Designing a minibinder against Toxin Doc

The target was Toxin Doc from Streptomycetaceae: MSCVYLSSEDVLVIAEHACDDMQIVVRDAGLLESAVHRPSAAMFGEEAYPDLIDKAAALLQSLAVNRPFFDGNKRTAWLSCVTFLAMNGIDLRPDIDAAERLVIDVATGETDEVKVISQGLRDLVVDAM

The starting design was a 63-residue minibinder: DSEEEEAYAEAKRLLARLIELIRELKRLEAEGESEEVKREVKEVKEEMKEVLKELVKVMGIEA

Predicted complex (target, then binder):
Amino acid sequence: MSCVYLSSEDVLVIAEHACDDMQIVVRDAGLLESAVHRPSAAMFGEEAYPDLIDKAAALLQSLAVNRPFFDGNKRTAWLSCVTFLAMNGIDLRPDIDAAERLVIDVATGETDEVKVISQGLRDLVVDAM
Amino acid sequence: DSEEEEAYAEAKRLLARLIELIRELKRLEAEGESEEVKREVKEVKEEMKEVLKELVKVMGIEA
């Protein structure tokens, strides 16, 4: 069973078009690349994040904390996370208040463990049957 | 509850379309960089823009 990942270009397209009121400018292309590769990180065949929702949490955290854009990083991180999960068959409830609180806590470092972030995402998962 | 169900259905429809467009973009990138492919890429990205504008209304955070 293989996971489908977003590329740097996928995230850039999301950022450029989801933040219509803002001019999206890449601040650090290396940090963008680092963020999109974190979900697939592995050493000697051992994935750092074998669980799909942990992968989404790592992506969310890296985009929000690394801030690869000058602005729009939180919105981009959230929508990239949602899109990544949807591409892999997991839907999240559109609970904007819960999502905003989670993303702000991640961006500020108040929540800095992938397992805790992942639990926040799991609480939003729609049971697909 | 009715509003939540409508928001979820809309989000699901928008995400399904966005995913299809992402896949189309990747297929076009594999076809090379002819002027026809570049035009098709532009059309796909313009539709992605419209889809993402609507998705932000349903699932976007204010940051």
């Amino acid at each position: 069973m293989s996971c489908v990942y977003l590329s740097s270009e996928d995230v850039l397209v999301i950022a450029e078009h989801a933040c219509d009121d803002m001019q999206i400018v890449v601040r650090d292309a290396g940090l963008l690349e680092s963020a999109v590769h974190r979900p697939s990180a592995a050493m000697f065949g051992e994935e750092a994040y074998p669980d799909l929702i942990d992968k989404a949490a790592a992506l969310l955290q890296s985009l929000a904390v690394n801030r690869p854009f000058f602005d729009g990083n939180k919105r981009t991180a959230w929508l990239s996370c949602v899109t990544f999960l949807a591409m892999n068959g997991i839907d999240l409830r559109p609970d904007i208040d819960a999502a905003e609180r989670l993303v702000i806590d991640v961006a500020t470092g108040e929540t800095d463990e992938v397992k805790v972030i992942s639990q926040g995402l799991r609480d939003l998962v729609v049971d697909a049957m | 509850d009715s509003e939540e169900e409508e928001a979820y259905a809309e989000a699901k429809r928008l995400l399904a379309r966005l995913i299809e467009l992402i896949r189309e973009l990747k297929r076009l990138e594999a076809e090379g960089e002819s002027e026809e492919v570049k035009r098709e890429v532009k059309e796909v990205k313009e539709e992605m823009k419209e889809v993402l504008k609507e998705l932000v209304k349903v699932m976007g955070i204010e940051a």

All structures and effects on binding were computed from models of the complex, and none was measured.

1. Y8R with L55V was predicted to impair binding severely, so the starting design remained the incumbent. Binder Y8, on helix 1, had hydrogen-bonded to target D91 and lain against P94 and V126, while binder L55, on helix 2, had met target L79. The variant could not be placed reliably on the target. Trading a ring for a charge and shortening a leucine may both have cost nonpolar contact.

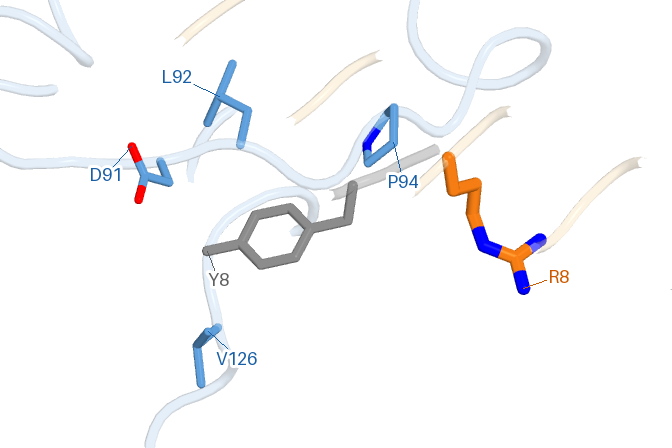
Y8R beside target D91, P94 and V126, with the old side chain gray, the new one orange and target residues blue. Each close-up shows one of several predicted models, with close polar atoms joined by dashes; the text counts only contacts that most of the models share.

2. In the K45Q and E62L variant, the predicted bond with the target was far weaker than in the incumbent. Binder K45, on helix 2, had formed a salt bridge with target E9, whereas the neutral glutamine only grazed H17. Position 62, in the binder's C-terminal tail, made marginal contact either way, but its neighbours suffered: I61 lost target A99, and A63 lost target K74 and a backbone hydrogen bond to E100.

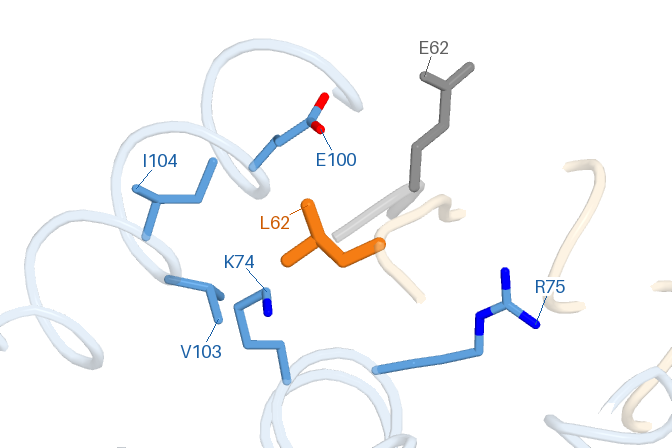
E62L near target K74, R75 and E100.

3. The binder bearing I22S and A63D was predicted to stick far worse than the incumbent, and its model gave no dependable arrangement. Binder A63 had touched target K74 and hydrogen-bonded through the backbone to E100, whose charge might repel an aspartate. Binder I22 had only skimmed the target, so any harm from serine may have come through the packing of the binder's own helices.

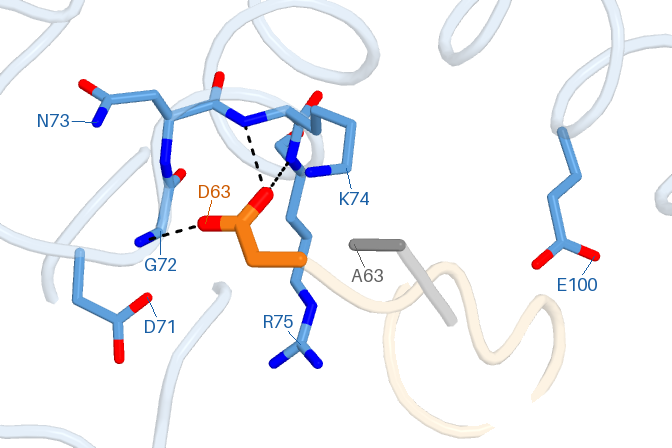
A63D among target K74, R75 and E100.

4. I22V with K53Y greatly weakened predicted binding. Locally little seemed amiss: binder V22 gained contact with target M87, and Y53, like the lysine before it, only brushed target H17. Helix 1 even picked up target P94 and T83. However, binder Y8 and K12 both let go of target D91, giving up a hydrogen bond and a salt bridge, which may have outweighed those gains.

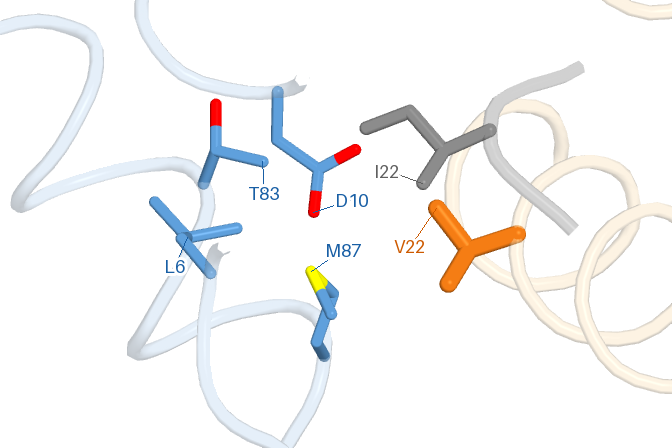
I22V with target L6, D10, T83 and M87.

5. In the L52G and V56T variant, the modelled association was much weaker than in the incumbent, with no trustworthy placement. On helix 2, binder L52 had rested against target H17, and binder V56 against target A18 and R75. Glycine removes a side chain and tends to destabilize helices, while threonine adds a hydroxyl, so the pair plausibly eroded this nonpolar face.

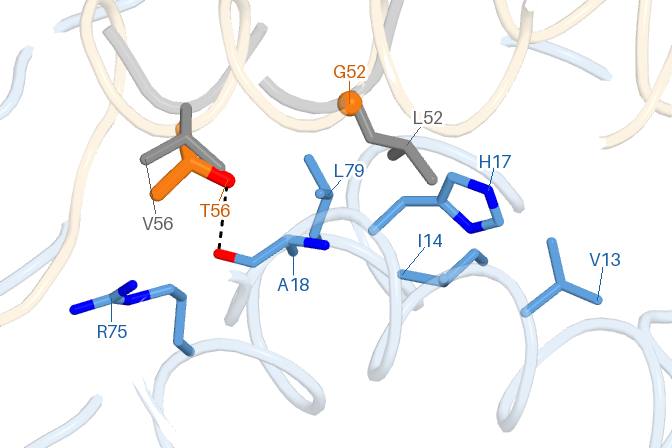
L52G and V56T opposite target H17, A18, R75 and L79.

6. The binder bearing M48I and I61V was predicted to hold the target better than the incumbent, and both mutations were carried forward. On helix 2, I48 kept target V13 and added H17. In the tail, V61 retained target W78, A99, E100 and V103, plus the backbone hydrogen bond to R75. Binder A11 and V58 gained target P94, and binder L25 gained target V13, although binder V56 and A63 lost contacts. The two branched side chains may have let the helices settle more closely, but neither was tested alone.

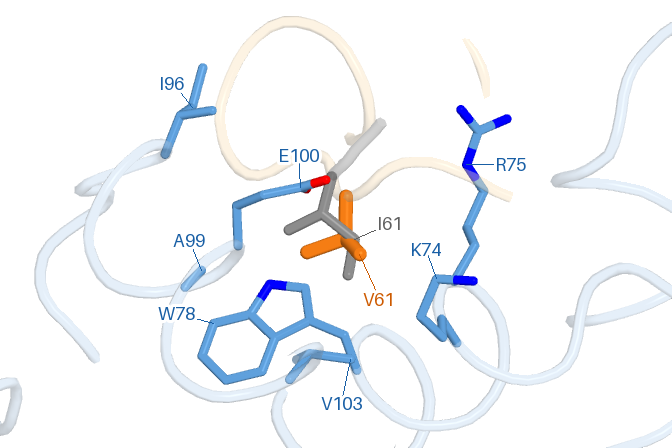
I61V surrounded by target R75, W78, A99, E100 and V103.

7. L15M with E29L was expected to damage binding badly relative to the new incumbent. Binder L15 had nestled against target V82, T83 and A86, a patch that flexible methionine may fill less well. Binder E29 had sat near the like charge of target E9, so removing it looked harmless. With no convincing model of this complex, the cause stayed uncertain.

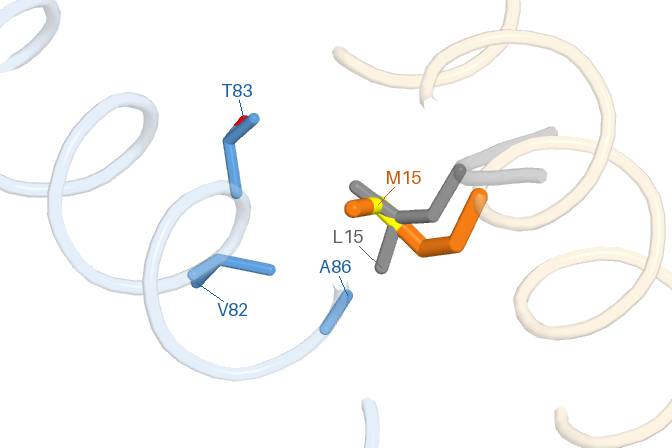
L15M facing target V82, T83 and A86.

8. In the V58G and E62V variant, computed binding was far weaker than in the incumbent, and the binder's position was unresolved. Binder V58 had covered target P94, which glycine could hardly do. Binder E62, despite the like charge, had leaned on target E100 and made a backbone hydrogen bond to it. A looser end to helix 2 or a reshaped tail could account for the loss.

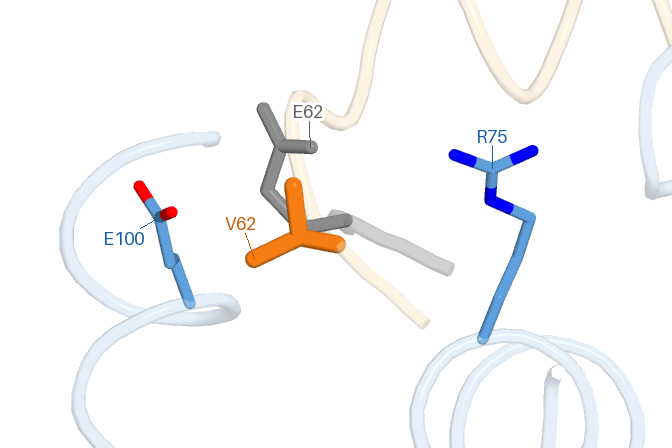
E62V next to target R75 and E100.

9. The binder bearing E4Y and G60L was expected to attach far less well than the incumbent, and it found no well-defined seat. Binder E4 had made no consistent contact, and G60 had only skirted target I96 and E100, so contacts explained little. Glycine just after a helix often adopts backbone angles unfavorable to leucine, and it may have steered the tail here.

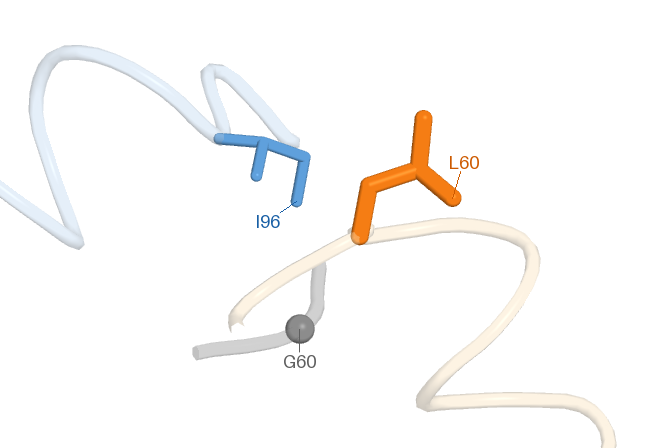
G60L near target I96.

10. M59K with E62V sharply cut predicted binding, leaving the docking uncertain. Binder M59, at the end of helix 2, had lain against target V82 and P94 with a backbone hydrogen bond to W78. Burying a lysine in those nonpolar surroundings should be costly. Still, E62V again altered the residue facing target E100, so the blame could not be divided.

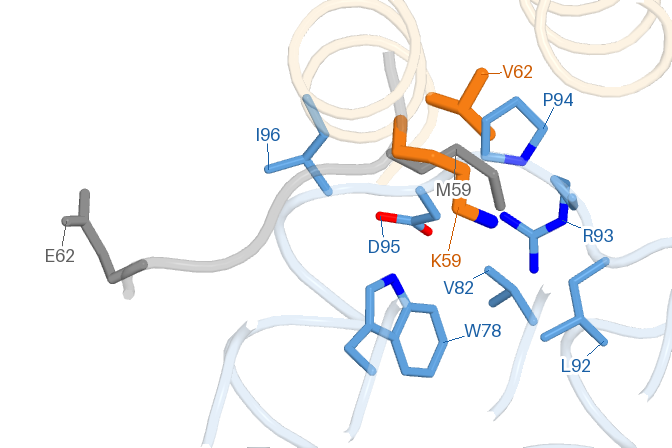
The M59K and E62V variant laid onto the incumbent's pose, with target W78, V82, L92 and P94.

11. In the L15T and E62R variant, the predicted bond was weaker than in the incumbent. Binder R62 kept the backbone hydrogen bond to target E100 and turned a like-charge pairing into a salt bridge. The smaller, more polar T15, however, scarcely reached target V82 and A86, and binder A11 lost target P94. The lost packing along helix 1 apparently outweighed any benefit from the new charge pair.

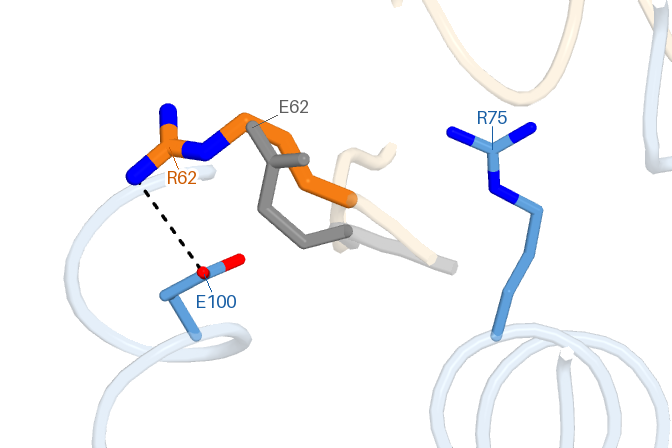
E62R alongside target R75 and E100.

12. The binder bearing E10K and A63P was predicted to stick better than the incumbent, and took its place. Binder A63 had rested only on target M22, whereas proline kept that contact and added R75 and a backbone hydrogen bond to K74. Binder V61 meanwhile lost target K74. Position 10 made no lasting contact before or after, so a stiffer, better seated tail seemed the likelier explanation, though the mutations were never separated.

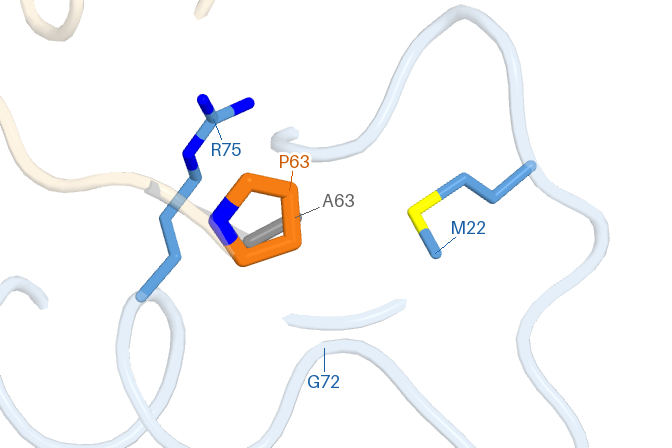
A63P with target M22, G72 and R75.

13. K45T with L52Y was predicted to impair binding heavily. Binder K45 by now lay against target H17, which threonine hardly reached. Binder L52 had fitted against target I14, H17 and A18, and tyrosine exchanged A18 for L79. On the other helix, binder Y8 and K12 lost target D91, suggesting that the bulky ring may have shifted the whole binder.

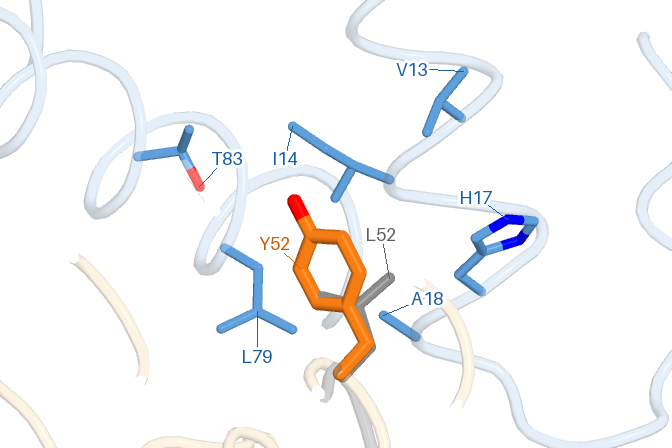
L52Y against target I14, H17, A18 and L79.

14. In the I19L and V61D variant, modelled binding was far weaker than in the incumbent, and no credible complex emerged. Binder V61 had occupied a largely nonpolar pocket formed by target W78, A99, E100 and V103. Aspartate would bury a charge there beside another acid, making it the stronger suspect, although I19L could also have disturbed the contact with target A86 and M87.

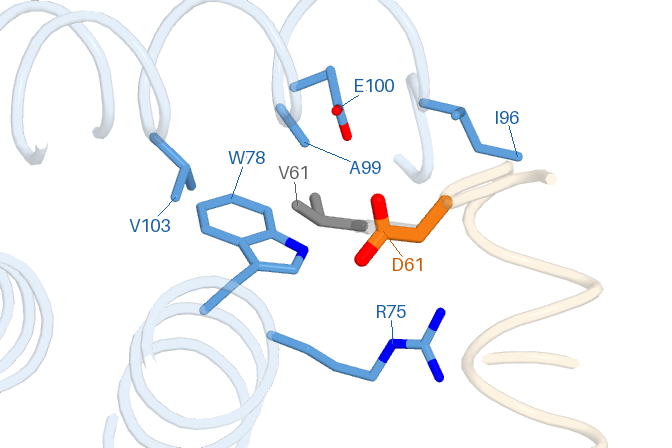
V61D laid onto the incumbent's pose, amid target W78, A99, E100 and V103.

15. The binder bearing L18S and M59V was expected to grip much less well than the incumbent, and could not be positioned with confidence. Valine lacks the reach with which binder M59 had met target V82 and P94. Binder L18 had only brushed target T83, but a serine there might have loosened the binder's own core.

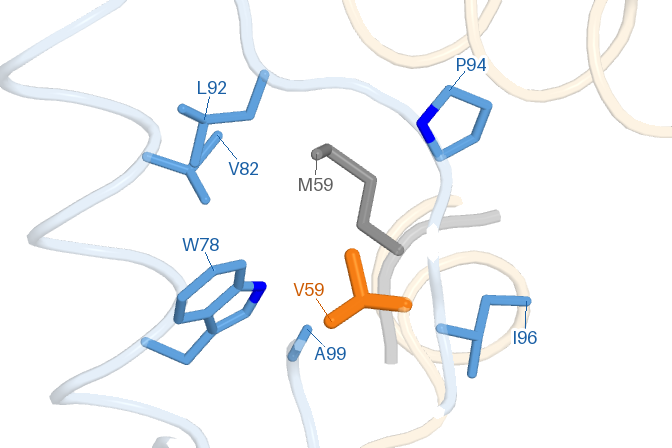
M59V near target W78, V82, L92 and P94.

16. I19T with L25Y greatly lowered the predicted affinity. Binder T19 still met target A86 and M87, while Y25 kept target V13 and added a hydrogen bond to E9. Binder L18 gained target T83, and binder I22 and R23 engaged target M87. Yet Y8 and K12 again came away from target D91, and the gains further along helix 1 apparently did not compensate.

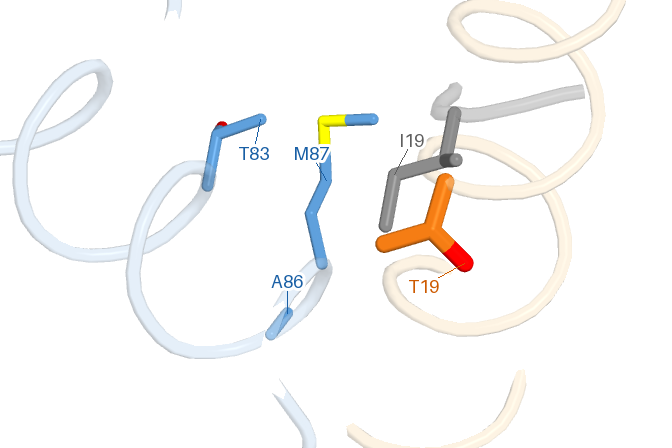
I19T facing target T83, A86 and M87.

17. In the I19T and V61L variant, the computed interaction was far weaker than in the incumbent. Binder L61 kept the same target partners as valine, and T19 the same as isoleucine. Helix 1 repeated the previous variant's rearrangement, gaining at target T83 and M87 while losing D91. That pointed to the shared I19T, although it was never tried alone.

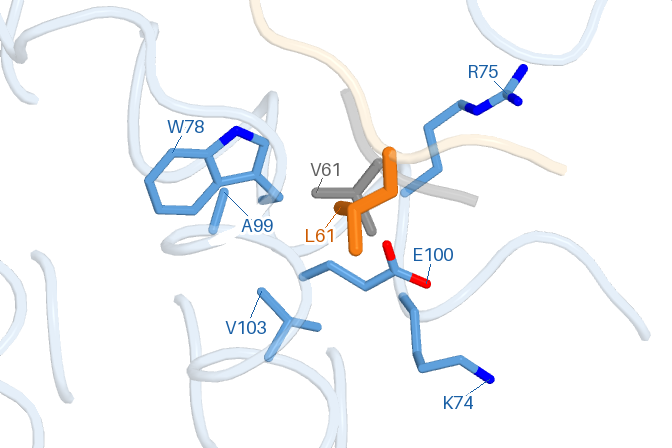
V61L among target R75, W78, A99, E100 and V103.

18. The binder bearing Y8Q and I22L was predicted to stick better than the incumbent, and both mutations were kept. Binder Q8 gave up the hydrogen bond to target D91 but stayed against P94 and V126, and binder K12 kept its salt bridge to D91. Where I22 had only grazed target D10, leucine reached V13. Binder L15 gained target T83, while binder K49 lost a salt bridge to target D20. Better packing along helix 1 may have more than repaid the polar losses.

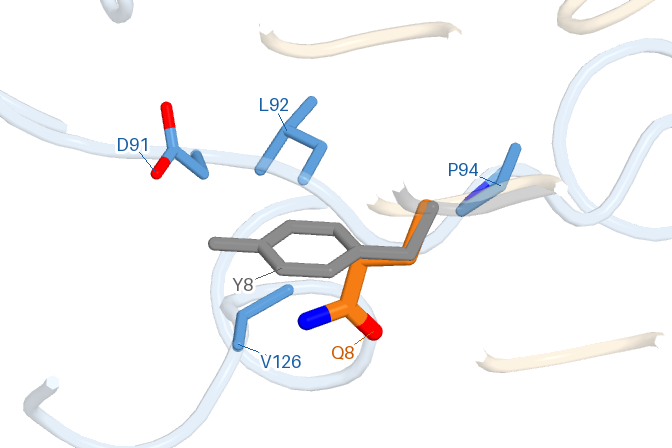
Y8Q beside target D91, P94 and V126.

The best design carried Y8Q, E10K, I22L, M48I, I61V and A63P. Its interface was modelled with confidence, and its predicted binding was far better than that of the starting design. Its sequence was: DSEEEEAQAKAKRLLARLIELLRELKRLEAEGESEEVKREVKEVKEEIKEVLKELVKVMGVEP

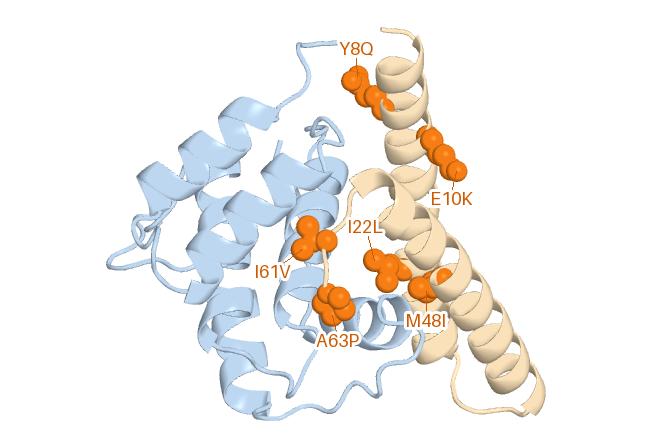
The final complex, with the target pale blue, the binder pale orange and the side chains that differ from the start as orange spheres.

Overall, the predictions favored two helices presenting medium-sized nonpolar side chains. On binder helix 1, these were L15 against target V82, T83 and A86, I19 against target A86 and M87, and L22 and L25 against target V13. On helix 2, I48 and L52 covered the target surface around H17, L55 and V56 met target L79 and R75, and V58 and M59 met target P94. Variants that put glycine or a polar or charged residue at these positions fared worse, as did those with tyrosine at 25 or 52. Because mutations always came in pairs, each individual preference is an inference.

In the tail, the models favored keeping G60, a compact nonpolar residue at 61 for the pocket at target W78, and proline at 63, with backbone hydrogen bonds to target K74, R75 and E100. Variants with aspartate at 61 or 63 did poorly.

Among the charge pairs, binder K12 with target D91 looked most worth protecting. Every variant seen to lose it was predicted to bind far worse, even when it gained contacts elsewhere, whereas the hydrogen bond from binder position 8 to the same aspartate appeared dispensable.